The surface covered by this binder lay mostly along one helix of its target, a bacterial toxin, where leucine and valine side chains sat among charged and polar ones, with nearby loops extending the patch. The binder, a 76-residue miniprotein, met it with two helices and the loop between them. Every structure described here, and every gain, loss or absence of effect, was computed rather than measured.

Target sequence: MEKAIPMVINGWTLYAHPLFKDQYLSLKVQVEALREKDPQNYKKKNVTKRLAAIQRLAFELIPHDPTHANFRQVNTLGDDNKHWFRAKFFQQYRLFFRFHLESKVIVYAWVNDDTNKRAYGSKTDAYKVFEKMVKSGHPPKEWKDLLKAAKNELLPL

Starting binder sequence: NEDEQAKEALKYIRQALKIIRKALKKGSPRVKRIIEEHLRSLLRRLYRLLETHPKLKKEIEDLIKQVEKLMKKVNQ

Structure prediction before any mutation:
Amino acid sequence: MEKAIPMVINGWTLYAHPLFKDQYLSLKVQVEALREKDPQNYKKKNVTKRLAAIQRLAFELIPHDPTHANFRQVNTLGDDNKHWFRAKFFQQYRLFFRFHLESKVIVYAWVNDDTNKRAYGSKTDAYKVFEKMVKSGHPPKEWKDLLKAAKNELLPL
Amino acid sequence: NEDEQAKEALKYIRQALKIIRKALKKGSPRVKRIIEEHLRSLLRRLYRLLETHPKLKKEIEDLIKQVEKLMKKVNQ
């Protein structure tokens, strides 16, 4: 079986950290199962709408210009995490990613779900959860470790 | 520490397997192909974790057995 080649969109090479890859494939499984069960109404389901929004962000909006001000967070993840960007969708969801301008690489790291929606002051807030995950090293804080983890699986989005 | 990072990764692998089991119960051939891709990714990751985190051997080997069992079901 031939090895997968990473996707390139608008000159950006796209990788997914294992955390995001698992979330993405799980959503695809759920949406396909819903589509087969109820092809007339599956698009109304929350999981289907979230997958569609994530796909538009990951394969269209972010690769168009990952440096756009809309994706920048400054101190919401704490002072040491300014290099993390995020794309917002449906008010309470965030897709967290990083990019490296010199190499034109994007790594998608994590997206929250209904158990960690954006909720200021909550311990389950999407930003608080992701900040804690980075502190624990999964995803890694350093760019080289993040990219290495995303490339080890040889499975681009 | 590094073992805690690996334990966190295993937590998310277990969550993915829960979703896969639900989808597999009535999965069509198309759903099964997506599940197989996901299972192969999890298996490769588990073998890498086994190589780099020998103190977690029992926990990782149990998950490998669970993934392999599901892969057999996917191919039935």

At the outset, the binder's first helix rested Tyr12 against target Leu19, Met133 and His138. Its second helix gathered Val31, Ile34 and Ile35 around target Val29 and Glu32, and directed His38 and Arg45 toward target Asp22. Each round was built on, and compared with, the best design so far, called the working design.

In round 1, Ala23Leu weakened the modelled interaction. The alanine, in the first helix, had only grazed target Val29, whereas leucine lay against both Val29 and Gln30. Elsewhere, binder Arg45 gained a salt bridge to target Glu153, and binder Ile19 left target Ser26. The extra bulk may have altered how the helices were seated, and the edit was discarded.

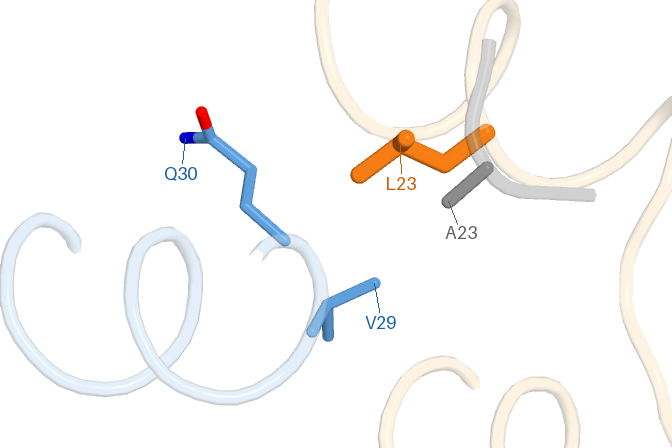
Ala23Leu beside target Val29 and Gln30, with the old side chain in gray, the new one in orange and target residues in blue. Each close-up shows one of several predicted models, with close polar atoms joined by dashes; a bond that most other predictions lack is treated as absent in the text.

Round 2 combined Gln5Glu + Arg44His + Arg45Val + Arg48Glu, which the calculation disfavored. Histidine at 44 relieved a close approach of positive charges at target Lys21. However, valine at 45 could not keep the salt bridge to target Asp22, and glutamate at 48 scarcely reached target Asn152. Stripping these arginines from the second helix probably cost more than it saved, although no single edit could be blamed.

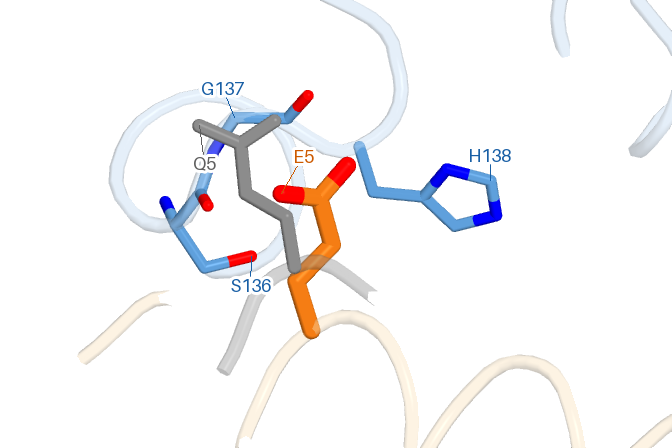
Gln5Glu, one edit of the set, with target Ser136, Gly137 and His138.

Tested alone in round 3, Gln5Glu left predicted binding about the same and was not adopted. Glutamate has nearly the shape of glutamine, and it lay against target Gly137 as its predecessor had. This suggested that the previous loss involved the arginine replacements.

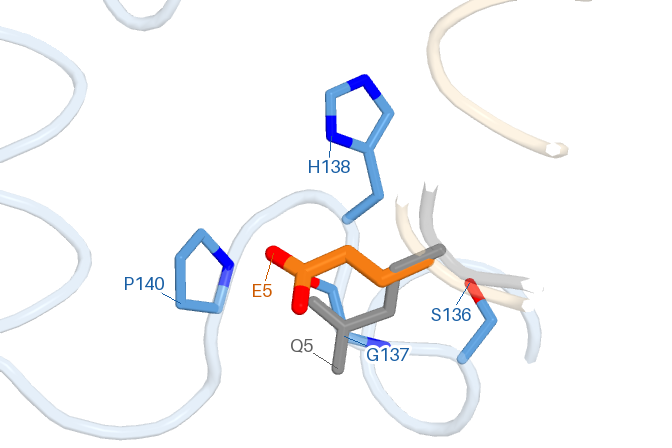
Gln5Glu near target Ser136, Gly137, His138 and Pro140.

With Arg30Asp + Ser41Phe + Leu42Lys + Arg48Asp in round 4, the modelled interaction became much weaker. On the second helix, Phe41 spread over target Pro18, Lys21, Asp22, Leu25 and Glu153, and binder Lys42 paired with target Asp22. Against these gains, position 30 traded a salt bridge with target Glu32 for a like-charge encounter with target Glu36, and position 48 lost hold of target Asn152. Placing an acid beside an acidic patch was one plausible cause.

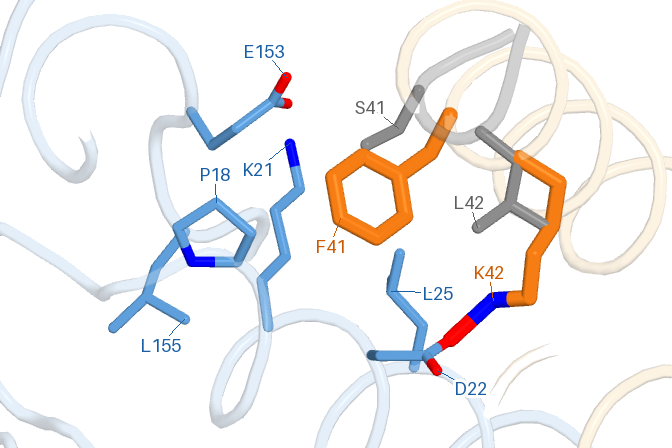
Ser41Phe and Leu42Lys with target Pro18, Lys21, Asp22, Leu25, Glu153 and Leu155.

His38Phe, in round 5, was essentially neutral in the calculation. The histidine had hydrogen-bonded to target Asp22 while leaning on that residue and on Leu25. Phenylalanine gave up the bond, kept the packing and also reached target Ser26, so the ring's fit may have offset the lost polar contact. The working design retained histidine.

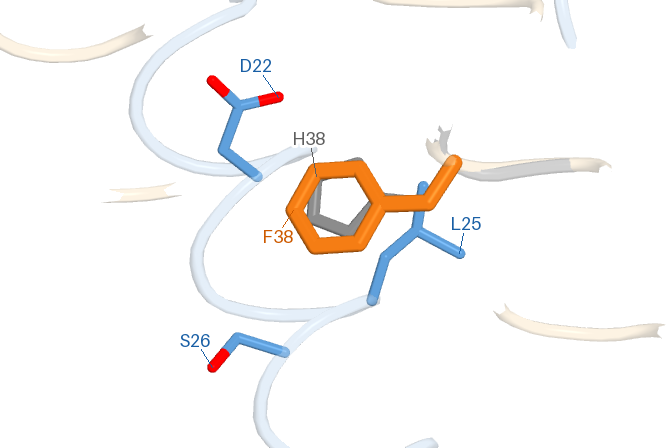
His38Phe facing target Asp22, Leu25 and Ser26.

Round 6 introduced Tyr12Ile, which was predicted to diminish binding. Tyrosine had stretched from the first helix to target Leu19, Met133 and His138, but the shorter, branched isoleucine made no lasting contact with the toxin. A new contact between binder Glu37 and target Leu25 did not compensate. Position 12 appeared to need reach, which hydrophobicity alone could not supply.

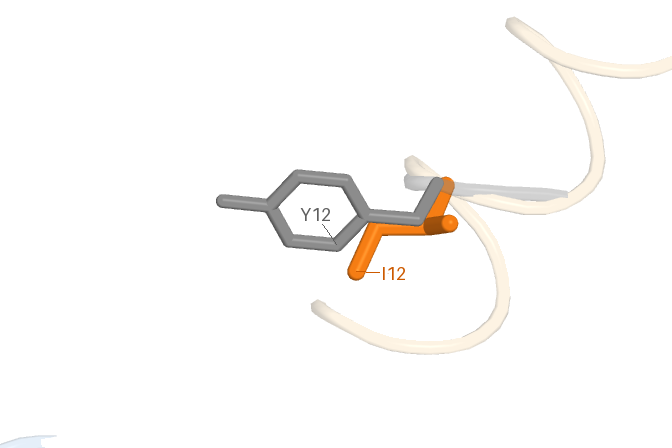
Tyr12Ile, with the old binder laid onto the new pose and no target residue close enough to draw.

In round 7, Glu37Asp made no appreciable difference to the modelled interaction and was set aside. This second-helix glutamate had only brushed target Leu25, so shortening it by a methylene group sacrificed little. Binder Ala16 came against target Asp22 and binder Arg45 paired with target Glu153, without evident net benefit.

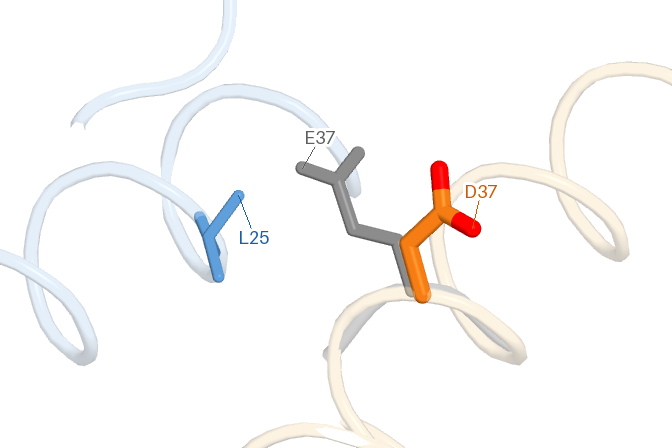
Glu37Asp next to target Leu25.

The calculation disfavored Ser41His in round 8. Serine had made only glancing contact from the second helix, whereas histidine lay against target Pro18, Lys21, Asp22 and Leu25 and formed hydrogen bonds to the target's backbone and its Glu153. Meanwhile, binder Tyr12 lost target Leu19 and Met133, and binder Ile19 lost target Ser26. Similar losses had accompanied the set containing Phe41, suggesting that a ring here gained its own contacts at the expense of the first helix.

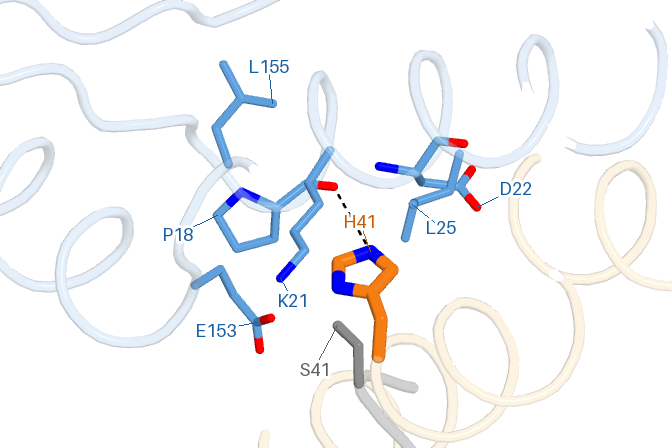
Ser41His among target Pro18, Lys21, Asp22, Leu25, Glu153 and Leu155.

Round 9 introduced Tyr12Arg, which was predicted to boost binding greatly. The aromatic packing gave way to a salt bridge with target Asp113, and the binder shifted on the surface. Its Gln5 moved from target Gly137 to Met133, its Val31 from target Ala33 to Glu36, and its Glu37 settled against target Leu25. Arginine offered the length that isoleucine lacked, together with a positive charge, although the benefit could have come from the ion pair, the new pose or both. This variant became the working design.

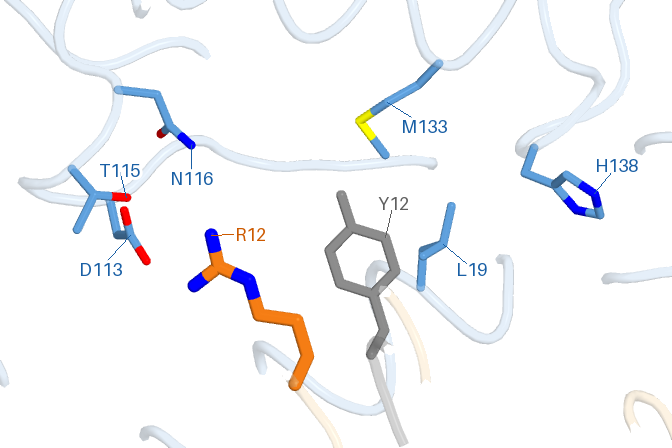
Tyr12Arg with target Leu19, Asp113, Thr115, Asn116, Met133 and His138.

Ser28Gly made the modelled interaction much weaker in round 10. From the loop between the helices, serine had hydrogen-bonded to target Glu36 through both backbone and side chain, and glycine kept only the backbone bond. Farther away, binder Arg12 lost its pairing with target Asp113. Removing the hydroxyl, and perhaps loosening the loop, may have unsettled the whole pose.

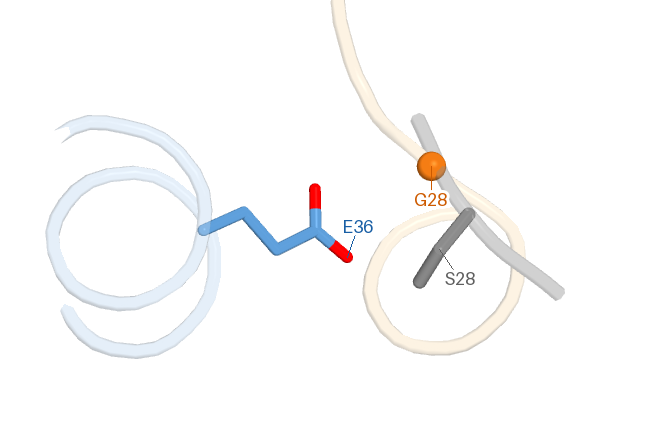
Ser28Gly beside target Glu36.

Round 11 tested Gln5Leu + Arg30Lys + Val31Asn + Leu42Arg, a combination strongly disfavored by the calculation. The variant could not be placed reliably on the toxin, so its contacts offered no explanation. In the working design, Val31 had lain against target Glu32 and Glu36, and binder Leu42 against target Asp22. Making both positions polar may have spoiled that packing, but the edits were not tested separately.

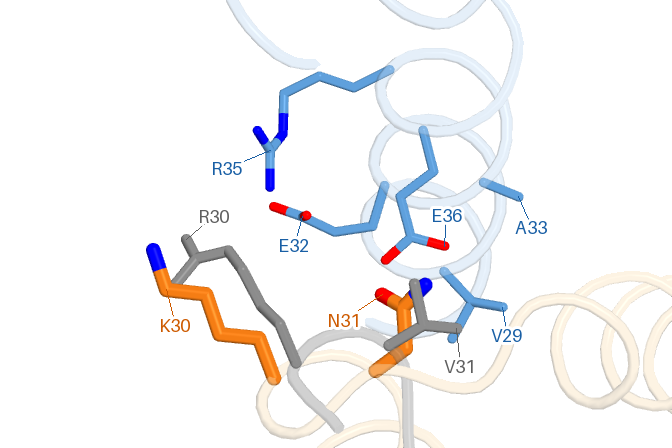
Val31Asn and Arg30Lys with target Val29, Glu32, Ala33, Arg35 and Glu36.

Predicted binding diminished in round 12 with Gln5Ile + His38Trp + Arg45Lys + His53Gln. Tryptophan at 38 hydrogen-bonded to target Asp22 and extended its packing to target Val29. Lysine at 45, however, hardly met the toxin, where arginine had covered target Pro18 and Leu19 and formed a salt bridge with Asp22. The link from binder Arg12 to target Asp113 also disappeared. Whichever edit was responsible, conserving the charge at 45 had not conserved its contacts.

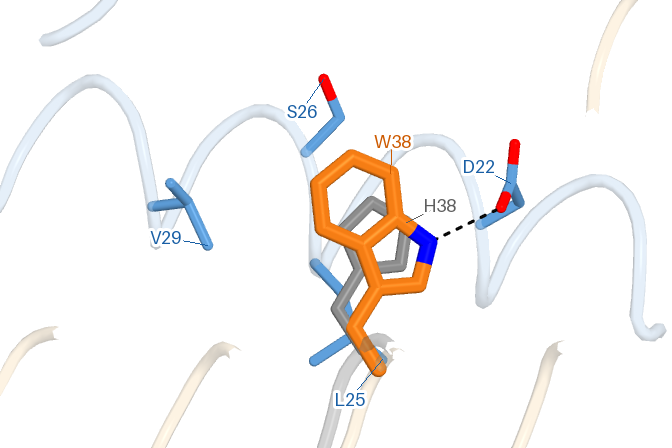
His38Trp with target Asp22, Leu25, Ser26 and Val29.

In round 13, Val31Met left the modelled interaction roughly unchanged. Near the start of the second helix, methionine preserved the contacts with target Glu32 and Glu36 and added Ala33. The site seemed to tolerate a longer nonpolar side chain without rewarding it, and valine stayed.

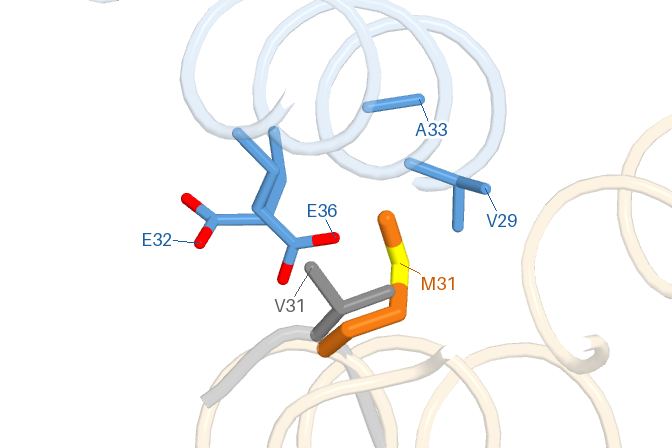
Val31Met near target Val29, Glu32, Ala33 and Glu36.

Round 14 combined Gln5Glu + Lys26Val + Ile34Ala + Arg45Trp, which the calculation favored. Tryptophan at 45 surrendered the salt bridge but laid its broad ring against target Pro18, Leu19 and Asp22, a partly nonpolar patch suited to an indole. Valine at 26 reached target Glu36, where lysine had made no lasting contact. Alanine at 34 kept target Val29 and Glu32 while releasing Lys28, and glutamate at 5 moved to target His138.

The gain could not be assigned to any one edit. It came even though binder Arg12 parted from target Asp113 and rested on target Leu19, so that ion pair was evidently dispensable in this setting. All four edits entered the working design.

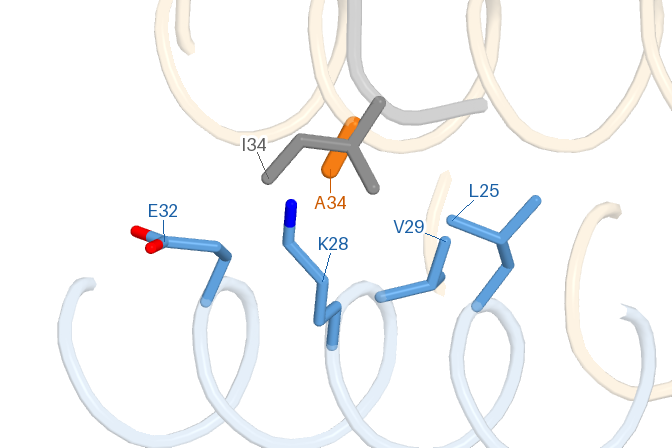
Ile34Ala, one edit of the set, with target Leu25, Lys28, Val29 and Glu32.

The modelled interaction weakened with Trp45Gln in round 15. Glutamine formed a hydrogen bond to target Asp22 but abandoned the packing across Pro18, Leu19 and Asp22, while binder His38 lost its own bond to that aspartate. This single edit supported the inference that broad coverage at position 45 was worth more than a small polar contact.

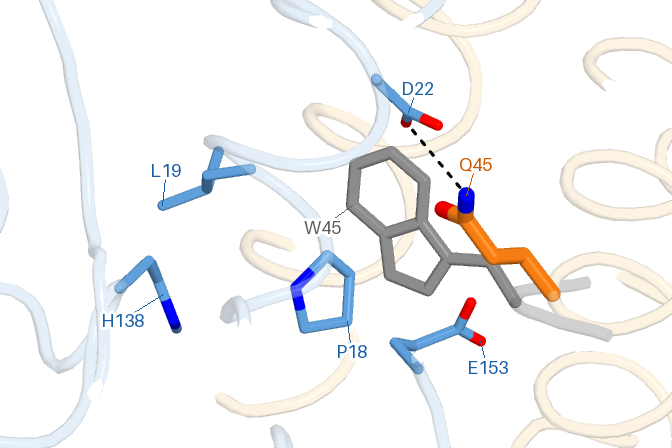
Trp45Gln with target Pro18, Leu19, Asp22, His138 and Glu153.

In round 16, Ala9Leu + Ile19Tyr + Val31Glu + Arg44Glu was predicted to diminish binding sharply. No dependable pose emerged, leaving only the earlier contacts to reason from. Binder Val31 had touched target Glu32, and binder Arg44 had paired with target Glu153, so both new glutamates risked repulsion. The larger side chains at 9 and 19 might also have crowded the first helix against the toxin.

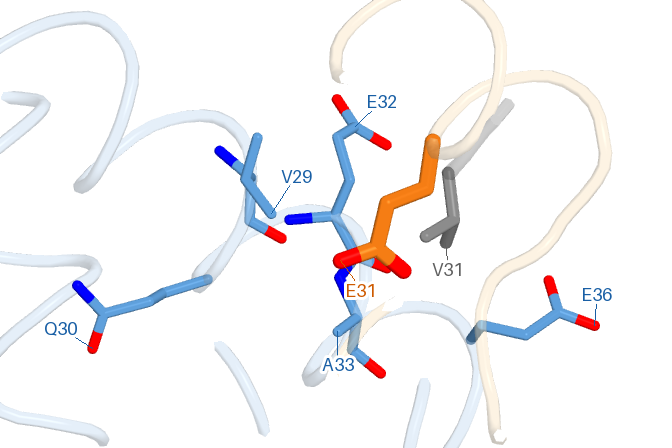
Val31Glu, with the variant laid onto the earlier design's pose, near target Val29, Gln30, Glu32, Ala33 and Glu36.

Arg12Asp + Ala16Ser + Ile35Val + Trp45Arg, in round 17, was heavily disfavored by the calculation, and its placement on the toxin was again uncertain. The set shortened position 12 and reversed its charge, trimmed the isoleucine that met target Val29, and removed the indole at 45. Arginine at 45 had been compatible with earlier poses, so its return alone seemed an unlikely explanation for so large a loss.

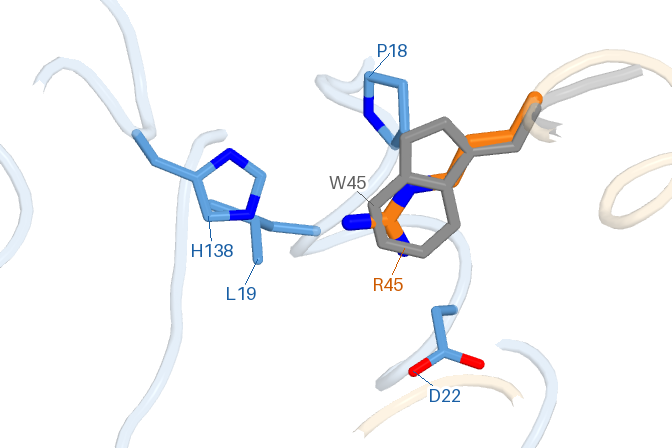
Trp45Arg, with the variant laid onto the earlier design's pose, near target Pro18, Leu19, Asp22 and His138.

Round 18 tested Arg12Gly + Ala23Lys + Ile35Arg + Arg44Glu, and the modelled interaction became far weaker. Without a trustworthy structure, the cause remained open. Glycine removed the side chain that had rested on target Leu19, the edits at 23 and 35 put long, charged groups near nonpolar target Val29, and glutamate at 44 replaced the partner of target Glu153 with a like charge. The working design was kept.

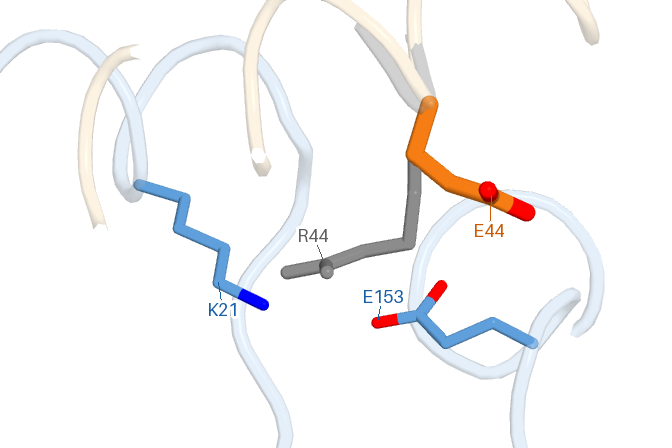
Arg44Glu, with the variant laid onto the earlier design's pose, near target Lys21 and Glu153.

The best design overall was the one from round 14, carrying Gln5Glu + Tyr12Arg + Lys26Val + Ile34Ala + Arg45Trp. The calculation strongly favored it over the starting binder, and its interface was predicted with confidence.

Final binder sequence: NEDEEAKEALKRIRQALKIIRKALKVGSPRVKRAIEEHLRSLLRWLYRLLETHPKLKKEIEDLIKQVEKLMKKVNQ

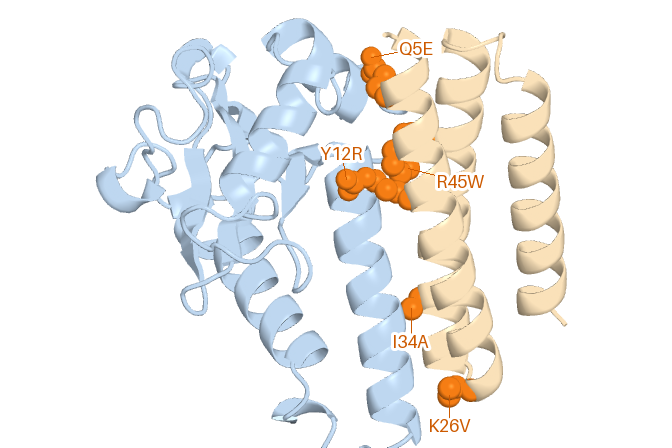
The whole final complex, with the target in pale blue, the binder in pale orange and side chains that differ from the start as orange spheres.

Taken together, the predictions favored a long side chain at binder position 12, with arginine the best of those tried, and a broad one at 45, where tryptophan covered target Pro18, Leu19 and Asp22. They favored serine over glycine at loop position 28, beside target Glu36. Position 38 accepted either a histidine or a phenylalanine ring against target Leu25, and position 31 either valine or methionine. The best design also held nonpolar Ala34 and Ile35 against target Val29, and arginines at 30 and 44 opposite target Glu32 and Glu153, although these positions were only ever changed in combination.

The predictions argued against shortening positions 12 and 45, and against adding bulk at 23 or 41, even when that bulk made new contacts. More tentatively, since the evidence came from grouped edits, they disfavored acidic side chains at 30, 31 and 44, which faced the toxin's glutamates, and charged ones around its Val29.